# Fitting a nanobody to the VWFA domain of PA0525

One leucine stands out at this site: it sits on a target helix, and the nanobody's CDR2 side chains gather around it. The target is the VWFA domain of PA0525, an uncharacterized protein from Pseudomonas aeruginosa. All structures and binding outcomes here come from computation, not measurement.

Target sequence: DLACLLLADLSMSTEAYLDDQRRVIDSIVDSLLLFGEALQALGDPFALYGFSSVRRQQVRWQVLKDFDEGYGGEVRGRVLALSPGYYTRMGAAIRRASQVLGGQPQKRRLLLLLSDGKPNDLDRYEGRYGIEDTRQAVIEARSQGLVPFCITIDKEAADYLPYLFGADGFALVERAGQLPERLLQLYRRL

Starting nanobody: QVQLQESGGGLVQPGGSLRLSCAASGFSIDGYGMSWVRQAPGEGREWVSSISSSGFLAYYADSVKGRFTIARDNVKNTLYLLMDSLKSDDTAVYYCAKGYIYEGGKPTYPYWGQGTQVTVSS

Backbone model:
Amino acid sequence: DLACLLLADLSMSTEAYLDDQRRVIDSIVDSLLLFGEALQALGDPFALYGFSSVRRQQVRWQVLKDFDEGYGGEVRGRVLALSPGYYTRMGAAIRRASQVLGGQPQKRRLLLLLSDGKPNDLDRYEGRYGIEDTRQAVIEARSQGLVPFCITIDKEAADYLPYLFGADGFALVERAGQLPERLLQLYRRL
Amino acid sequence: QVQLQESGGGLVQPGGSLRLSCAASGFSIDGYGMSWVRQAPGEGREWVSSISSSGFLAYYADSVKGRFTIARDNVKNTLYLLMDSLKSDDTAVYYCAKGYIYEGGKPTYPYWGQGTQVTVSS
Repeated sequence: DLACLLLADLSMSTEAYLDDQRRVIDSIVDSLLLFGEALQALGDPFALYGFSSVRRQQVRWQVLKDFDEGYGGEVRGRVLALSPGYYTRMGAAIRRASQVLGGQPQKRRLLLLLSDGKPNDLDRYEGRYGIEDTRQAVIEARSQGLVPFCITIDKEAADYLPYLFGADGFALVERAGQLPERLLQLYRRL
Repeated sequence: QVQLQESGGGLVQPGGSLRLSCAASGFSIDGYGMSWVRQAPGEGREWVSSISSSGFLAYYADSVKGRFTIARDNVKNTLYLLMDSLKSDDTAVYYCAKGYIYEGGKPTYPYWGQGTQVTVSS
């Protein structure tokens, strides 16, 4: 009795290379596809979303798969066609994802955020407001009975993710190639 | 600036074949997933196919599966759609696209070309 919304932060995919010949966006795409295949096979209700911002006031909310949509070729094609974004409004994205996930009838409602969560981008773009807004959005999700959890591939994000999500609310994946497998391992435990 | 130029459309009889090309400029397609979409007269845009940056994965709409093949040539910076066993229902303007955004039940493609007309008529 579990519903899951996976929310991918596309801003962390600004074409940075993490290891040999792999970009952040490549790992995100692989993770979304593997996650979708696994959850479809399990029969658990799930949604796949991406977010980014092209300007300070415009959040690009990318619905890759809604909860009531089948996991078919078009969903897979949307995932393959993802493009990197420029900025992140993480608090706003979490709130919108919380609204969607909150409408699901399941008793356990997991919000998985896939993000590098770089502190400098949050600070530069929103400064202290952005960090505090994101923390408040996580608190609001929990007060609704949702389970927010952040998965990151950036080792530096561990300096601030405990503040945003709590010590038990995030996991660090050390290599981009491990992200697809690690995401499934974490899902089973949550 | 991202530019996409489609070509290769035309008039063809049912059962015929066409190869569409999409020449990209202003960016290298190497490293990006790419898509074909089409729009029939008086209808919305329909996703046709997407291919991964590596070319190893490709997905197709049910309506074209088994008949169409998406391909890429990263050296020529060109995306292809090989269309076989064409049907009247395939009549549309075909666009290649970079990026895919789905908001409020509507697909949006931030970068797409001017399109090439495919007409399947007896």

Numbering runs sequentially along each chain, without an antibody numbering scheme. The leucine is target Leu80, contacted by binder Ser50, Ser52, Leu57 and Tyr59. Binder framework residue Trp47 lies against target Gly73, Glu74 and Gly77, while CDR3 reaches a target strand carrying Arg60, Gln62 and Val63. Each candidate is a mutant of the best nanobody so far, the incumbent, and is judged against it.

## Leu57→Phe

Leu57 in CDR2 rests against target Leu80. With phenylalanine in its place, predicted binding is much weaker. The candidate has no reliable modelled pose, so one can only infer that a rigid aromatic ring fits this spot less well than a smaller, branched side chain.

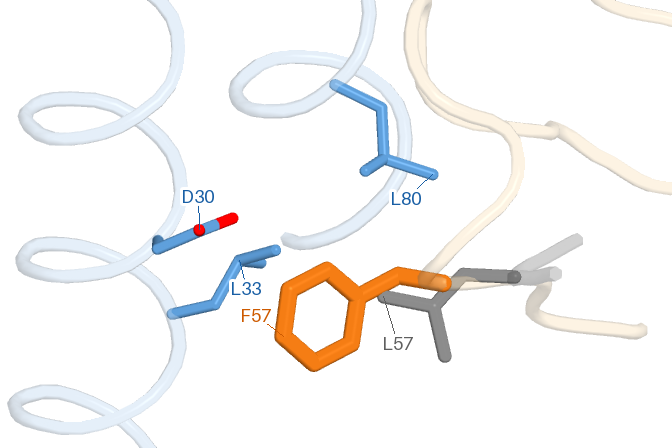
Leu57→Phe, with the old side chain in gray, the new one in orange, and target Asp30, Leu33 and Leu80 in blue. The close-ups each come from a single predicted structure, whose polar contacts are dashed; the text goes by what most predictions agree on, which may be fewer bonds.

## Tyr100→Asp

Tyr100 in CDR3 hydrogen bonds to target Glu74 and Arg78 and also leans on that arginine. The aspartate candidate underperforms badly in silico and cannot be placed with confidence. A carboxylate could in principle pair with arginine, but it probably cannot replace the ring's reach and packing surface.

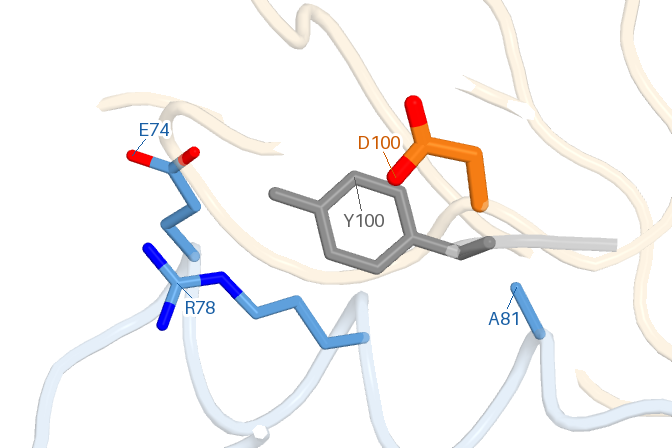
Tyr100→Asp, shown with target Glu74, Arg78 and Ala81.

## Gly99→Met

Gly99 in CDR3 only grazes target Ala81 and Ser83. Methionine here is predicted to impair binding severely, and no dependable complex emerges. Light contact need not mean spare room: glycine may be what lets the loop lie this close to the target.

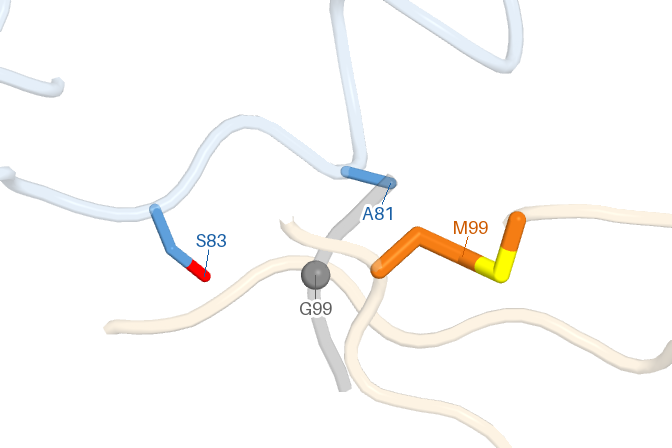
Gly99→Met beside target Ala81 and Ser83.

## Tyr59→Trp

This mutation enlarges a CDR2 ring that lies against target Arg76 and Leu80. Predicted binding is far weaker. There is no trustworthy pose to inspect, but aromatic character alone seems insufficient, and the wider indole may not fit where tyrosine does.

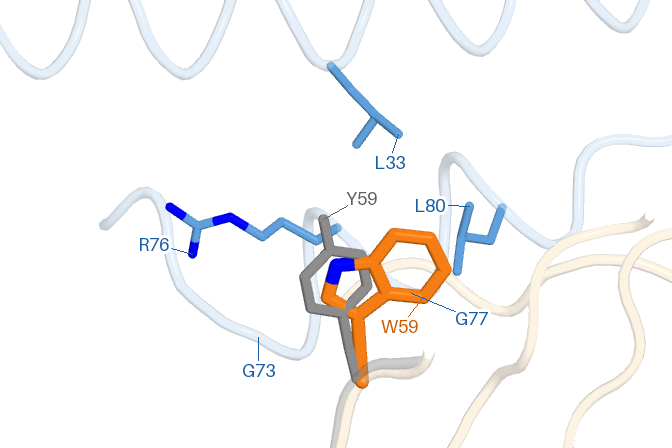
Tyr59→Trp among target Leu33, Gly73, Arg76, Gly77 and Leu80.

## Glu103→Asp

Glu103 in CDR3 brushes target Arg60 and Trp61, and aspartate keeps its charge on a shorter arm. The candidate underperforms in silico by a wide margin, with its placement unresolved. Such faint original contacts do not explain so large a loss.

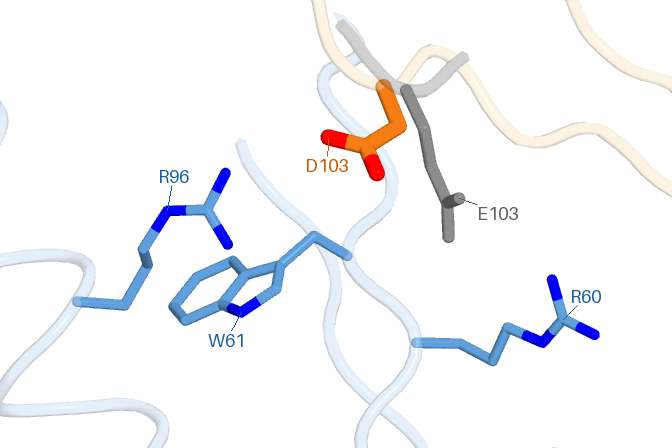
Glu103→Asp with target Arg60, Trp61 and Arg96.

## Ser52→Leu

Ser52 in CDR2 sits against target Leu80, and leucine offers that residue a larger, hydrophobic partner. The mutation is predicted to impair binding greatly. No convincing pose results, which suggests that the space beside Leu80 suits only a small side chain.

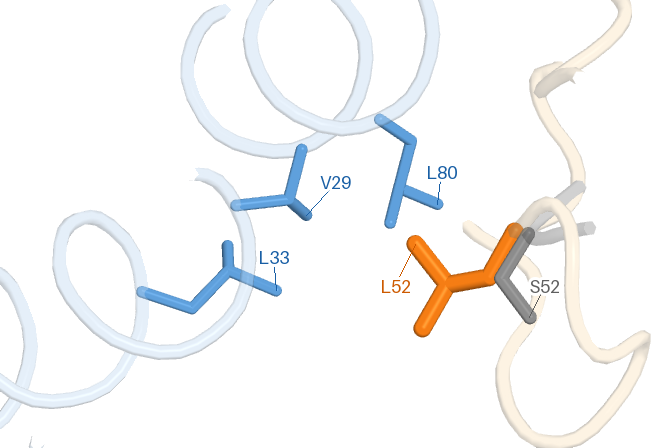
Ser52→Leu near target Val29, Leu33 and Leu80.

## Ser53→Gly

Ser53, also in CDR2, makes marginal contact with target Asp26. Removing its side chain leaves predicted binding weaker, and the starting nanobody remains the incumbent. The candidate's pose is uncertain; glycine may loosen the loop or remove a modest polar contribution.

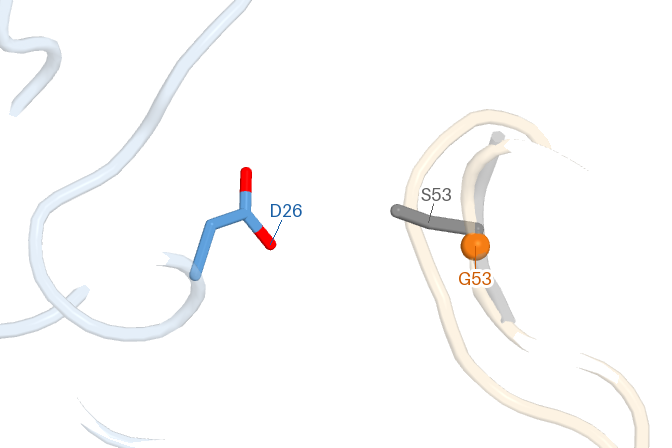
Ser53→Gly alongside target Asp26.

## Thr108→Ser

Thr108 in CDR3 has no persistent contact with the target, and serine trims a methyl group from it. Predicted binding is much stronger, so this candidate becomes the incumbent.

Ser108 makes no lasting target contact either. Elsewhere in the loop, binder Tyr102 gains a backbone hydrogen bond to target Gln62, while binder Tyr100 loses its hydrogen bond to target Arg78. The benefit is probably indirect: without threonine's beta branch, CDR3 may settle more comfortably along the target strand.

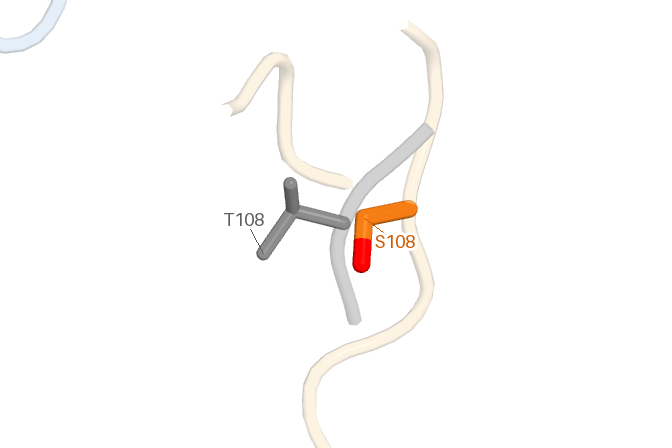
Thr108→Ser, with no target residue near enough to be drawn.

## Pro110→Asp

Pro110 is another CDR3 residue without a consistent partner on the target. With aspartate there, the candidate outperforms the incumbent in silico, and Thr108→Ser/Pro110→Asp is carried forward.

Asp110 forms a salt bridge with target Arg60. The hydrogen bond from binder Ser50 to the backbone of target Gly77, seen in the starting model, also reappears. The new charge pair is the simplest explanation for the gain, although releasing proline's backbone constraint may contribute.

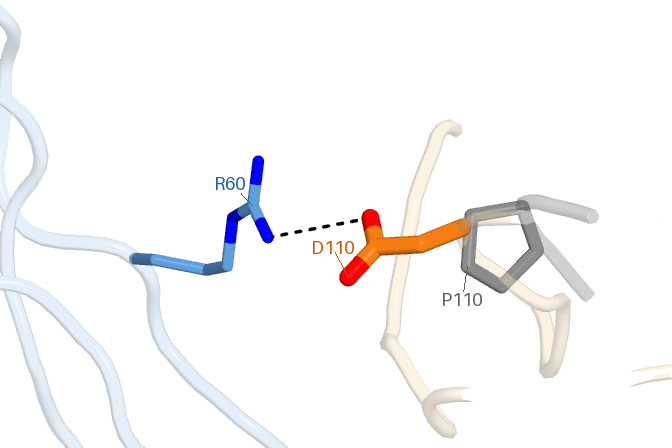
Pro110→Asp and target Arg60.

## Asp110→Glu

Glutamate lengthens the CDR3 acid that now pairs with target Arg60. Predicted binding is essentially unchanged, so the incumbent keeps aspartate. Glu110 makes the same salt bridge, suggesting that charge matters more than exact reach here, perhaps because the long arginine side chain can adjust.

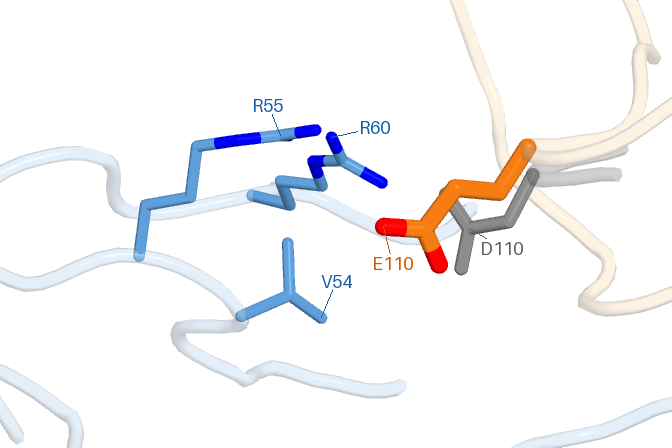
Asp110→Glu with target Val54, Arg55 and Arg60.

## Ser35→Asn

Ser35 in CDR1 lightly touches target Gly77 and Ala81. The asparagine candidate performs about level with the incumbent in silico and is not adopted.

Asn35 keeps the same glancing contacts. However, binder Trp47 no longer rests on target Gly77, and binder Ser50 loses both its hydrogen bond to that glycine and its contact with target Leu80. The interface apparently absorbs a slightly larger residue by shifting, with no clear net cost.

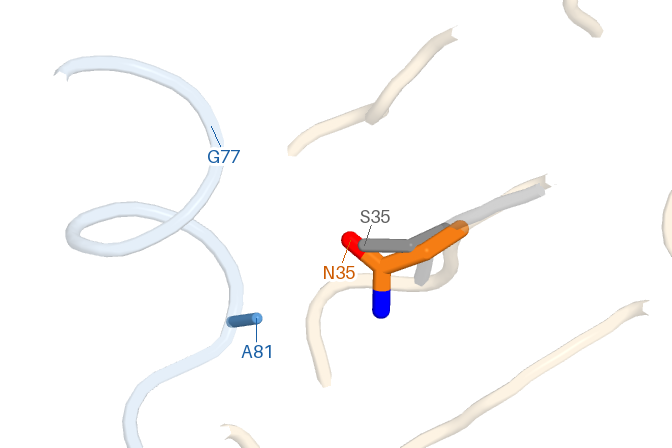
Ser35→Asn next to target Gly77 and Ala81.

## Ser52→Thr

Threonine keeps the hydroxyl of Ser52, the CDR2 residue against target Leu80, and adds a methyl group. That addition is predicted to impair binding sharply.

Thr52 still touches target Leu80, but binder Leu57 no longer does. The extra bulk plausibly displaces this neighbor. Together with the leucine candidate, this points to a tight size limit at position 52, whether the side chain is polar or not.

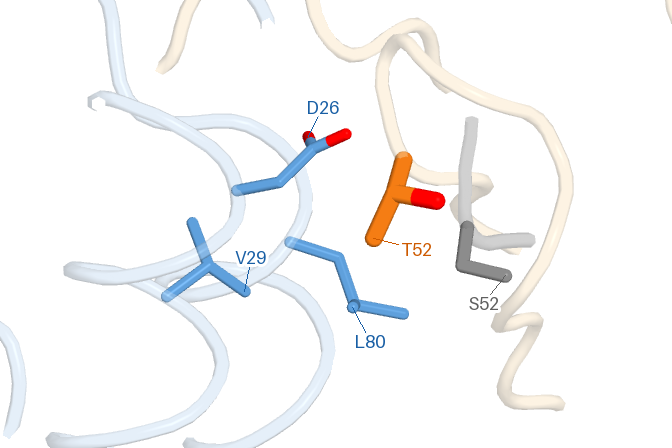
Ser52→Thr near target Asp26, Val29 and Leu80.

## Gly99→Glu

This mutation puts a long acidic side chain where Gly99 of CDR3 skims target Ala81 and Ser83. The candidate heavily underperforms in silico and yields no credible bound arrangement. Since methionine and glutamate fare alike despite their different chemistry, lack of space or a need for glycine's backbone freedom is the likely cause.

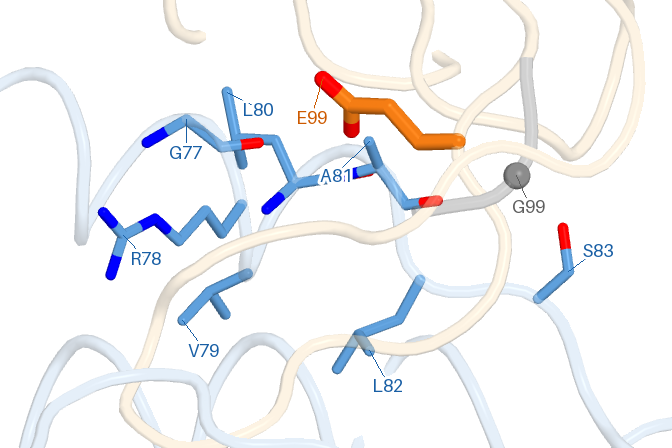
Gly99→Glu with the target stretch from Gly77 to Ser83.

## Tyr59→Arg

Arginine replaces the CDR2 ring that covers target Arg76 and Leu80. Predicted binding comes out far weaker, and the new contacts cannot be assigned reliably. Repulsion from Arg76 may play a part, but neutral tryptophan also does poorly, so losing tyrosine's particular fit is the more general inference.

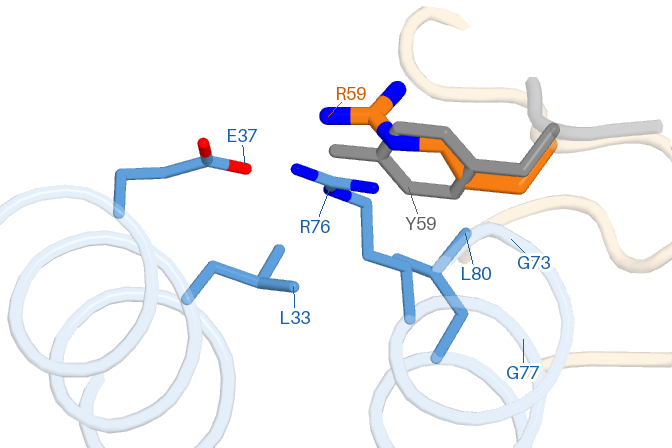
Tyr59→Arg among target residues including Glu37, Arg76 and Leu80.

## Ser35→Trp

Here CDR1 receives a large indole where Ser35 just reaches target Gly77 and Ala81. Tryptophan is predicted to impair binding drastically, leaving no well-defined pose. A position that accommodates asparagine probably lacks room for a double ring so near the helix.

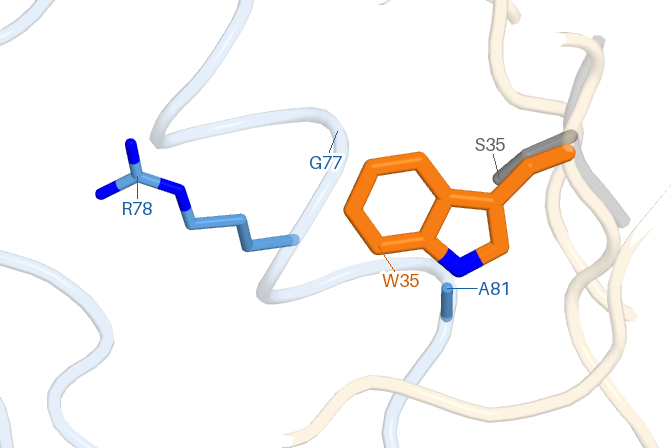
Ser35→Trp beside target Gly77, Arg78 and Ala81.

## Tyr100→Lys

In the incumbent, Tyr100 of CDR3 sits differently than at the start. It nestles against target Val63, Leu64, Arg78 and Ala81, hydrogen bonds to the backbone of Val63, and shares a backbone-to-backbone hydrogen bond with Ala81. With lysine, predicted binding is much weaker, and the incumbent stands.

The candidate has no secure placement. As neither aspartate nor lysine substitutes for tyrosine, the position seems to depend on a broad ring with a polar tip, spanning the target's strand and helix.

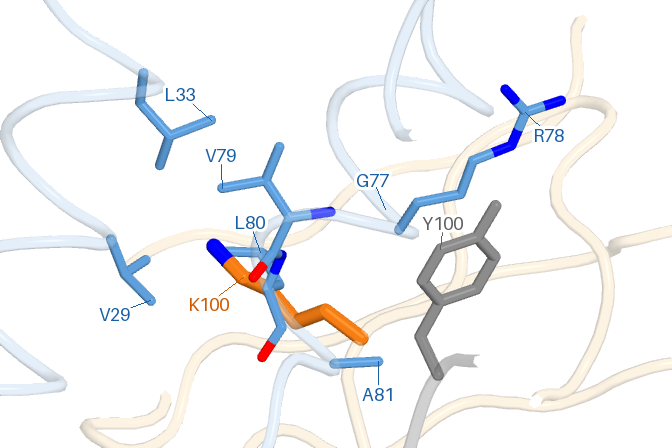
Tyr100→Lys with target residues including Gly77, Arg78, Leu80 and Ala81.

## Thr108→Ser/Pro110→Asp in the whole complex

The best design overall is Thr108→Ser/Pro110→Asp. Its predicted binding is much stronger than that of the starting nanobody, and its interface is modelled with confidence.

Final sequence: QVQLQESGGGLVQPGGSLRLSCAASGFSIDGYGMSWVRQAPGEGREWVSSISSSGFLAYYADSVKGRFTIARDNVKNTLYLLMDSLKSDDTAVYYCAKGYIYEGGKPSYDYWGQGTQVTVSS

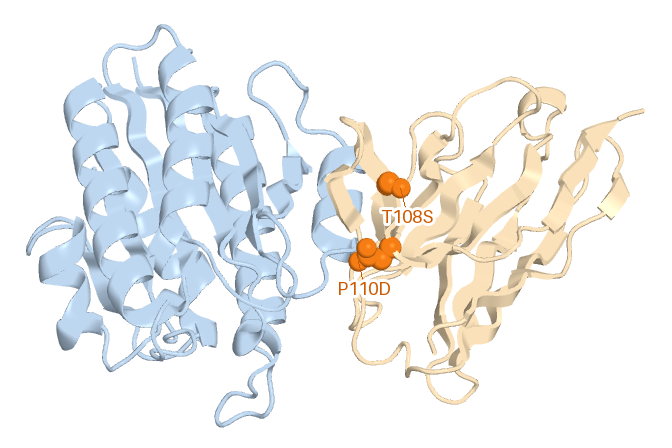
The whole complex, with the target in pale blue, the binder in pale orange, and the side chains from Thr108→Ser/Pro110→Asp as orange spheres.

## What this target wants from a binder

On the helix, the predictions favor a close fit around target Leu80, with small serines at binder positions 50 and 52, leucine at 57 and tyrosine at 59. Binder Trp47 covers target Gly73, Glu74 and Gly77, and the backbone of binder Gly31 hydrogen bonds to target Arg23. Positions 31, 47 and 50 are never mutated, so their preferences rest on modelled contacts alone.

Along the strand, the predictions favor tyrosine at binder position 100, bridging to the helix, with binder Ile101 and Tyr102 lying over target Arg60, Gln62 and Val63. They also favor serine over threonine at 108, probably for loop shape, and either aspartate or glutamate at 110 to pair with target Arg60.

They disfavor added bulk at binder positions 52 and 99, phenylalanine at 57, tryptophan at 35 or 59, and charged replacements for Tyr59 or Tyr100. Trimming binder Ser53 or Glu103 also carries a predicted cost, however slight their contacts look. In these models, the room for improvement lies in CDR3 positions that begin without a steady target contact, while the residues already against the target are best kept.